# An antibody Fv against an archaeal PqqD family protein

The starting design is an antibody Fv modelled against a largely helical face of a PqqD family protein from Archaea.

Target sequence: MDIFPVRRQVEWTILESGFIEITLDKKLSKIEERVARIVGAPMFVRRPMDEMNSALWLLMDGTRNVREIIEEMDAQFDETISPVDERVSNSIAMFVEIGLVSLTAMKDDYDWDIGPSVI

Starting design: VH: QVQLVQSGAEVKKPGASVKVSCKGSGISFILLVIHWVRQAPGQRLEWIGEISPVIDLTKYNQKFKGRVTLTVDISASTAYMELSSLRSEDTAVYYCARNSFNFLQRLAIWGQGTLVTVSS VL: DVVMTQSPLSLPVTPGEPASISCRSSQSLLPYDGNNYLNWYLQKPGQSPQLLIYGASNRFSGVPDRFSGSGSGTDFTLKISRVEAEDVGVYYCMQYLQLPLTFGQGTKVEIK

Predicted starting complex, target first:
């Protein structure tokens, strides 16, 4: 079975370290939004990724199935992420669960922008 | 929120086979490893093996290799454990369990268990 | 196989008192990545096991803070600061550094 992970349309940048940072809306109630606007509190959260998840994020561009992603991750990270199949599969599942990645049955099966924000 | 629902209790004779099912839910079912663990009366928990549904990769405890087969039906979100050539010492509760998204949270979500009784 | 040894195997407790359970592995569970590959589970009467502590010292989601794990390498401890009636059951440690995954014998915690 061929399953192609693809990044959803979210705001993200590549940091100077080369690692990925995602910007997410805070899930605030209407009252919390009003308080935040009054006090000038940020409405967004930034989530930096470690080296492994940053590399994985870039590979989830709809052109690779899960096996191909695992093979490329194994090639990029030697024994430091063993067992690579379980670590990669767990991370993809987490990205899907929190709504950052979609799974498709066909290569290039998306119609949204998956690229980073302009630096 | 993930639940694992297992098939019902089984009574088998020595030499027979049993196939226990474990139904999960959600799209993440196919990406996470499913483990099988058993517990005989008065005994410790014993790991049988695991399967990765998305790549159909199985790993077995050598104690059971040759008698156990782990499979998955992705379209039904269901994992199966089949144990053949049953003996009385195979009488146990059989559990499926799944990892969570954090790699260190192994066997985080458990099915309710399936009692398999092997008796003459 | 990595052998996991728990003590005590039976632990009668008075409600409100602390409890401590020891787990020892036949080899180190601390590889070079700095994580201890040791989890603790509770099996309440008539129920499936539930994850309490992962990586020796981290509480799983929803686990009360009266549960704590400590130790490293080969020697690990689970502590309950004040035992409650709902804490009765059998506690297991499990190593997942190498296959097969192996569990301790279990420690039965029960109210005096």
């Amino acid at each position: 079975m061929d399953i192609f992970p693809v990044r959803r349309q979210v705001e993200w940048t590549i940091l100077e370290s080369g690692f990925i940072e995602i910007t997410l809306d805070k899930k605030l109630s209407k009252i919390e939004e009003r308080v935040a606007r009054i006090v000038g509190a940020p409405m967004f959260v930034r989530r930096p990724m470690d080296e492994m998840n940053s590399a994985l994020w870039l590979l989830m561009d709809g052109t690779r199935n899960v096996r191909e992603i695992i093979e490329e991750m194994d090639a990029q990270f030697d024994e430091t992420i063993s067992p690579v199949d379980e670590r990669v599969s767990n991370s993809i599942a987490m990205f899907v669960e929190i709504g950052l990645v979609s799974l498709t049955a066909m290569k290039d099966d998306y119609d949204w922008d998956i690229g980073p924000s302009v630096i | 929120q993930v639940q694992l629902v297992q098939s019902g209790a089984e009574v088998k004779k020595p030499g027979a086979s049993v196939k226990v099912s474990c139904k999960g839910s959600g799209i993440s079912f196919i990406l996470l490893v499913i483990h099988w663990v058993r517990q005989a009366p008065g005994q410790r928990l014993e790991w049988i093996g695991e399967i990765s549904p998305v790549i159909d990769l199985t790993k077995y405890n050598q104690k059971f290799k040759g008698r156990v087969t782990l499979t998955v039906d992705i379209s039904a979100s269901t994992a199966y454990m089949e144990l053949s050539s049953l003996r009385s010492e195979d009488t146990a509760v059989y559990y499926c369990a799944r990892n969570s998204f954090n790699f260190l949270q192994r066997l985080a979500i458990w099915g309710q268990g399936t009692l398999v009784t092997v008796s003459s | 196989d990595v052998v996991m040894t728990q003590s005590p195997l039976s632990l009668p407790v008075t409600p409100g008192e602390p409890a401590s359970i020891s787990c020892r592995s036949s080899q180190s569970l601390l590889p070079y990545d700095g994580n201890n590959y040791l989890n603790w589970y509770l099996q309440k009467p008539g129920q499936s096991p539930q994850l309490l502590i992962y990586g020796a010292s981290n509480r799983f989601s929803g686990v009360p803070d009266r549960f704590s794990g400590s130790g490293s390498g080969t020697d690990f401890t689970l502590k309950i600061s004040r035992v409650e009636a709902e804490d009765v059951g059998v506690y297991y440690c499990m190593q997942y550094l190498q296959l097969p995954l192996t569990f301790g014998q279990g420690t039965k915690v029960e109210i005096k």

Every structure and outcome here comes from computation, with no binding measured. Binder residues carry H: or L: for the heavy or light chain, target residues have no prefix, and numbering is sequential along each chain.

The heavy chain makes most of the contacts, laying hydrophobic side chains against target residues such as I3, V66, I92 and A93. H:R106 forms a salt bridge with E86, and L:D33 forms one with R87. Each variant is compared with its parent, the best design so far.

## The heavy-chain loops and the surface around A93

Problem: H:V54 in CDR-H2 rests against I3 and V66. What does H:V54W do?

Solution: The modelled interaction gets much weaker, and the parent stays. The variant cannot be placed reliably on the target, perhaps because the indole is too large for a space that suits valine.

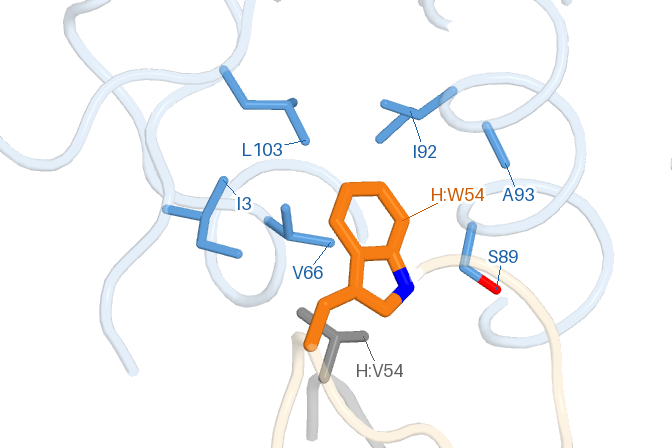
H:V54W near I3 and V66, with the old side chain gray, the new one orange and target residues blue. Throughout, dashed lines are the polar contacts of just the one model drawn; the description keeps to bonds found in a majority of the models.

Problem: H:L31 in CDR-H1 touches I92, A93 and L103, while L:P31 in CDR-L1 has no consistent contact. What follows from H:L31V with L:P31D?

Solution: Predicted binding is far weaker, so both are dropped. No dependable pose emerges. Valine may fall short of the hydrophobic patch, but the new aspartate could also contribute.

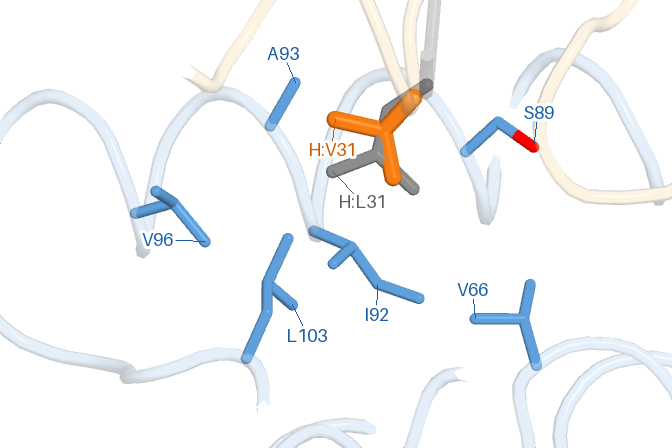
H:L31V beside I92, A93 and L103.

Problem: H:I30 lies against I3, and H:F101 in CDR-H3 covers A93, M94 and E97. How does H:I30M with H:F101Y fare?

Solution: The pair weakens the modelled interaction and is set aside. The pose is too uncertain to show whether methionine's flexibility or tyrosine's added hydroxyl is responsible.

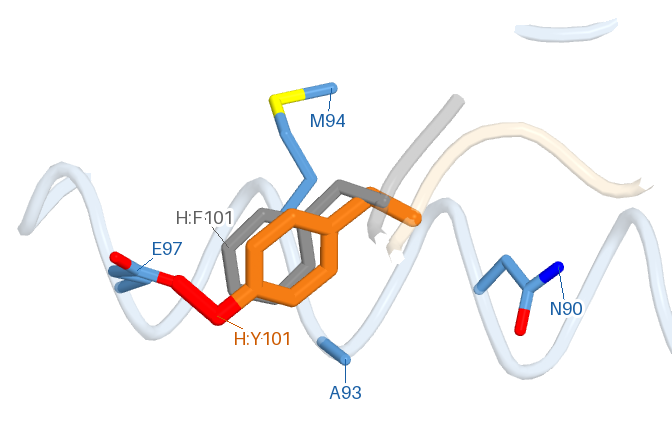
H:F101Y beside A93, M94 and E97.

Problem: H:S28 in CDR-H1 only grazes A93 and E97, and L:L97 in CDR-L3 makes no lasting contact. What about H:S28T with L:L97Y?

Solution: The modelled interaction gets stronger, and both mutations enter the parent. H:T28 settles against A93 and V96, while L:Y97 still has no regular partner on the target. Elsewhere, H:F103 gains contact with E86 and H:I27 leaves L103. Threonine's extra methyl plausibly suits this nonpolar stretch of helix, though neither mutation is tested alone.

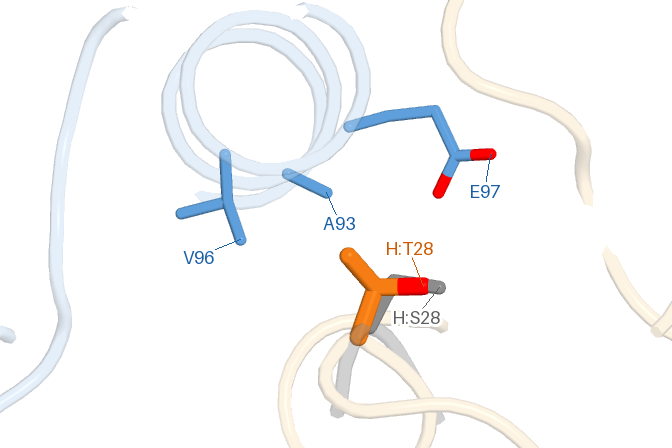
H:S28T beside A93, V96 and E97.

## CDR-H3, CDR-H1 and the light-chain edge

Problem: H:F103 in CDR-H3 spans P83, E86 and R87. What happens with H:F103L?

Solution: A weaker modelled interaction results, so phenylalanine stays. Leucine keeps E86 and R87 but misses P83. H:N99 gains a hydrogen bond to E86, as does the H:F101 backbone to N90. However, L:Y32 loses E79, and both L:D33 and L:Y37 lose their bonds to R87. The ring may help seat this region against the light chain.

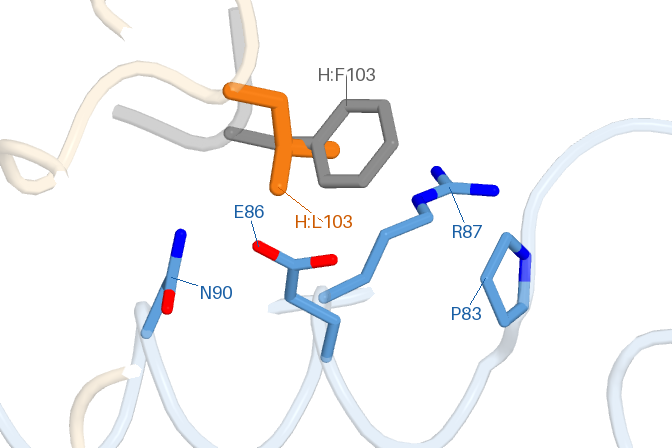
H:F103L beside P83, E86 and R87.

Problem: H:L31 meets I92, A93 and L103, and H:F101 meets A93, M94 and E97. What is the effect of H:L31W with H:F101M?

Solution: Predicted binding weakens sharply, and neither is kept. No trustworthy arrangement of the complex is found. Tryptophan may crowd the patch and methionine gives up a flat aromatic face, but their effects cannot be separated.

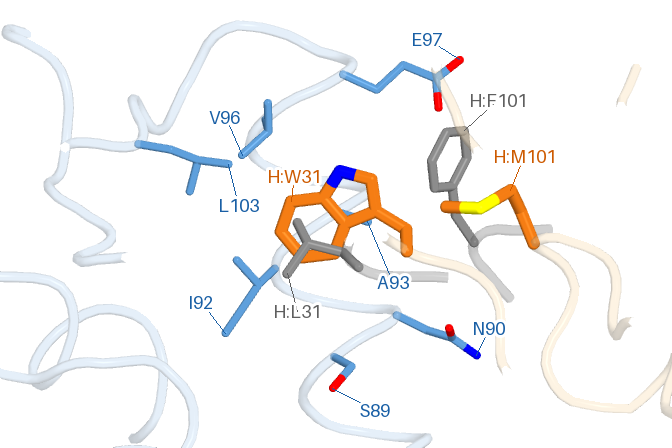
H:L31W and H:F101M among I92, A93, E97 and L103.

Problem: L:P31 has no stable contact with the target. What does L:P31H change?

Solution: It strengthens the modelled interaction and is carried forward. Histidine rests on T80 and hydrogen-bonds to both the backbone and side chain of S82. The backbones of H:S100 and H:F101 also gain hydrogen bonds to N90. The likely advantage is that imidazole offers this target loop polar partners that proline cannot.

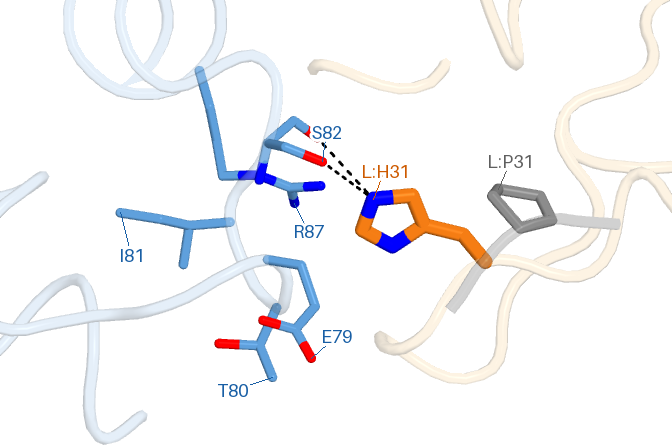
L:P31H beside T80 and S82.

Problem: H:L31 sits on I92, A93 and L103, and H:F103 on P83, E86 and R87. How do H:L31S and H:F103Y perform together?

Solution: The modelled interaction becomes much weaker, and the parent stands. Serine retains only A93. Tyrosine hydrogen-bonds to E86 and touches E86, R87 and N90, but not P83. H:T28 loses A93 and H:L32 loses N90 and A93, while H:V54 picks up S89 and H:I55 picks up D85. This suggests that CDR-H1 loosens from the helix, although either mutation could contribute.

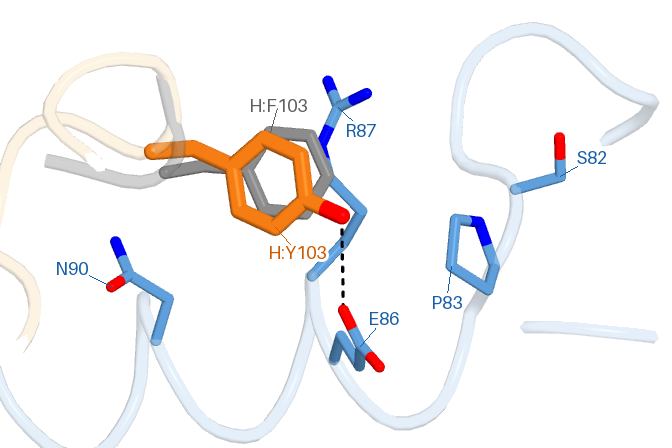
H:F103Y beside P83, E86, R87 and N90.

Problem: L:Y32 in CDR-L1 leans on E79 and T80. What comes of L:Y32S?

Solution: Predicted binding is essentially unchanged, and the parent keeps tyrosine. Serine loses T80 but still touches E79 and hydrogen-bonds to its backbone, which may offset the missing ring.

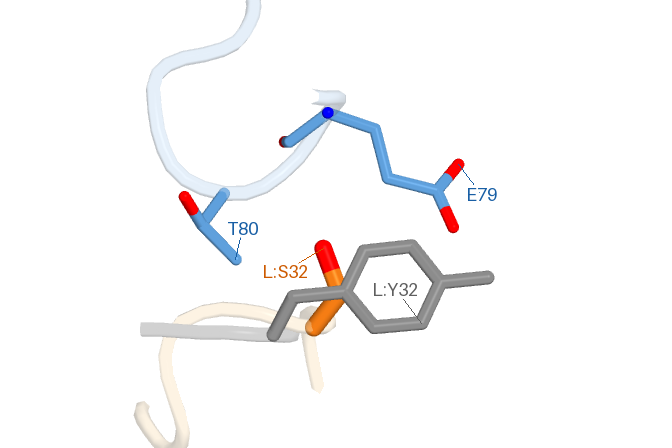
L:Y32S beside E79 and T80.

Problem: With H:L31 against I92, A93 and L103, and L:Y32 against E79 and T80, what does H:L31V plus L:Y32S do?

Solution: The modelled interaction gets weaker, so the pair is dropped. Valine reaches only A93, and serine hydrogen-bonds to the E79 backbone. Since L:Y32S alone is neutral in this parent, the cost probably comes from H:L31V losing I92 and L103.

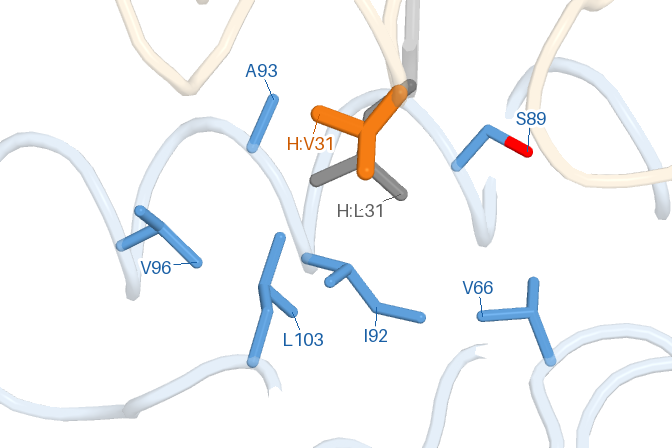
H:L31V with I92, A93, V96 and L103.

Problem: H:L31 contacts I92, A93 and L103, while L:D33 pairs with R87. What if H:L31H is combined with L:D33E?

Solution: The parent is retained, as the modelled interaction is far weaker. The variant's placement is unresolved. Histidine may be too polar for the patch, and the longer glutamate may misalign the salt bridge.

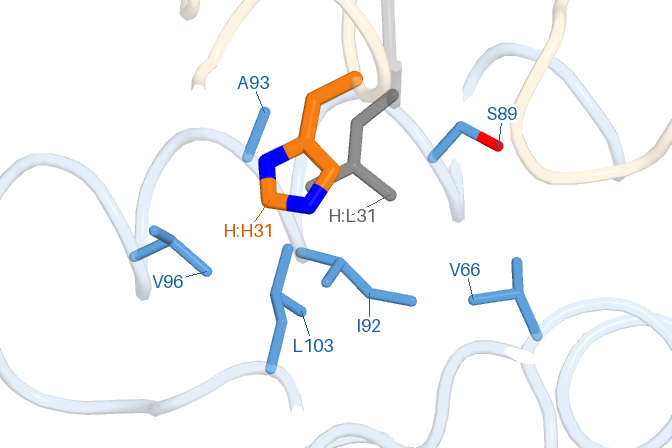
H:L31H, overlaid on the parent's pose, near I92, A93 and L103.

## CDR-H2 and CDR-H3 along D85 to N90

Problem: H:S52 in CDR-H2 just brushes S89. How does H:S52L fare?

Solution: Predicted binding grows stronger, and this variant becomes the parent. Leucine lies against D85 and S89. In addition, the H:L31 backbone hydrogen-bonds to S89, H:L57 reaches D85 and H:F103 reaches N90. The larger side chain probably fills a gap beside the helix, where even polar residues offer carbon atoms to pack against.

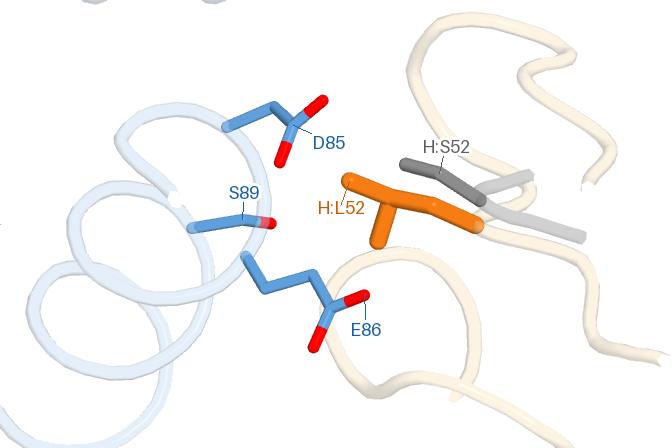
H:S52L beside D85, E86 and S89.

Problem: The H:S100 backbone hydrogen-bonds to N90, and H:F103 covers P83, E86, R87 and N90. What follows from H:S100T with H:F103N?

Solution: Together they weaken the modelled interaction, and neither is adopted. Threonine hardly reaches N90, and asparagine hydrogen-bonds to it without replacing the ring's packing. H:L32 and the H:F101 backbone lose N90, and H:K59 loses its salt bridge to E86. Removing the ring is a plausible cause, but threonine may also disturb the loop.

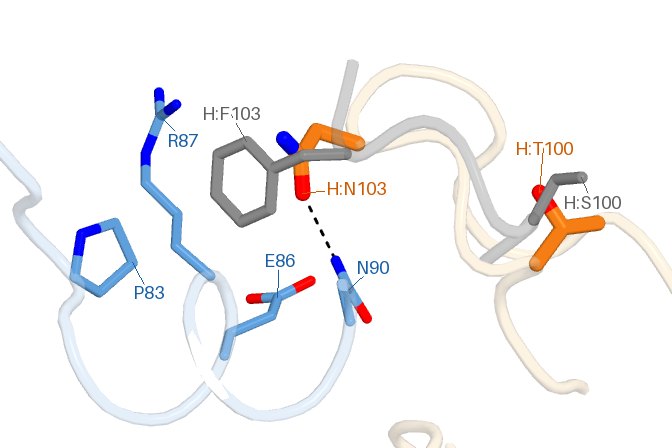
H:F103N and H:S100T near P83, E86, R87 and N90.

Problem: H:F103 lies across P83, E86, R87 and N90. What does H:F103V do?

Solution: The modelled interaction gets much weaker, leaving the parent in place. Valine touches only R87, and L:H31 loses its hydrogen bond to the S82 side chain. A short, branched residue seems unable to span this surface.

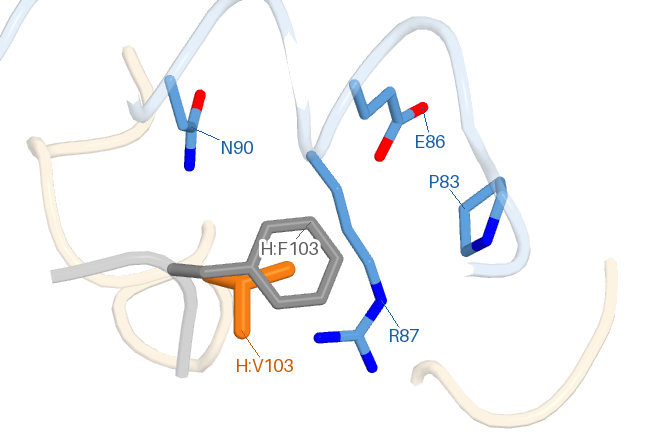
H:F103V beside P83, E86, R87 and N90.

## The whole interface

The best design carries H:S28T, H:S52L, L:P31H and L:L97Y. Its modelled interaction is far stronger than that of the starting design, and its interface is predicted with confidence.

Final design: VH: QVQLVQSGAEVKKPGASVKVSCKGSGITFILLVIHWVRQAPGQRLEWIGEILPVIDLTKYNQKFKGRVTLTVDISASTAYMELSSLRSEDTAVYYCARNSFNFLQRLAIWGQGTLVTVSS VL: DVVMTQSPLSLPVTPGEPASISCRSSQSLLHYDGNNYLNWYLQKPGQSPQLLIYGASNRFSGVPDRFSGSGSGTDFTLKISRVEAEDVGVYYCMQYYQLPLTFGQGTKVEIK

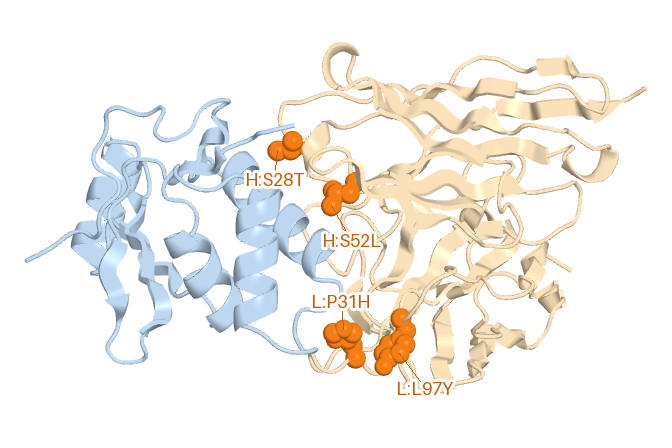
The final complex, with the target pale blue, the binder pale orange and side chains that differ from the start as orange spheres.

The predictions favor closely fitted hydrophobic side chains along the target's helical face. Leucine at H:31 reaches I92, A93 and L103, phenylalanine at H:103 stretches from P83 to N90, leucine at H:52 covers D85 and S89, and valine at H:54 fits I3 and V66. H:T28 and H:F101 add packing around A93, though the evidence for them, as for L:Y97, comes only from paired mutations.

Around this core, the models favor polar partners, notably histidine at L:31 for S82, while L:32 accepts tyrosine or serine. Salt bridges link L:D33 to R87, H:R106 to E86, and H:K59 to D85 and E86, but none is tested in isolation.

The predictions argue against tryptophan at H:54, a shorter side chain at H:31 and loss of the ring at H:103. Bulky or polar residues at H:31, and tyrosine at H:103, also warrant caution, since each appears only in a pair with much weaker predicted binding.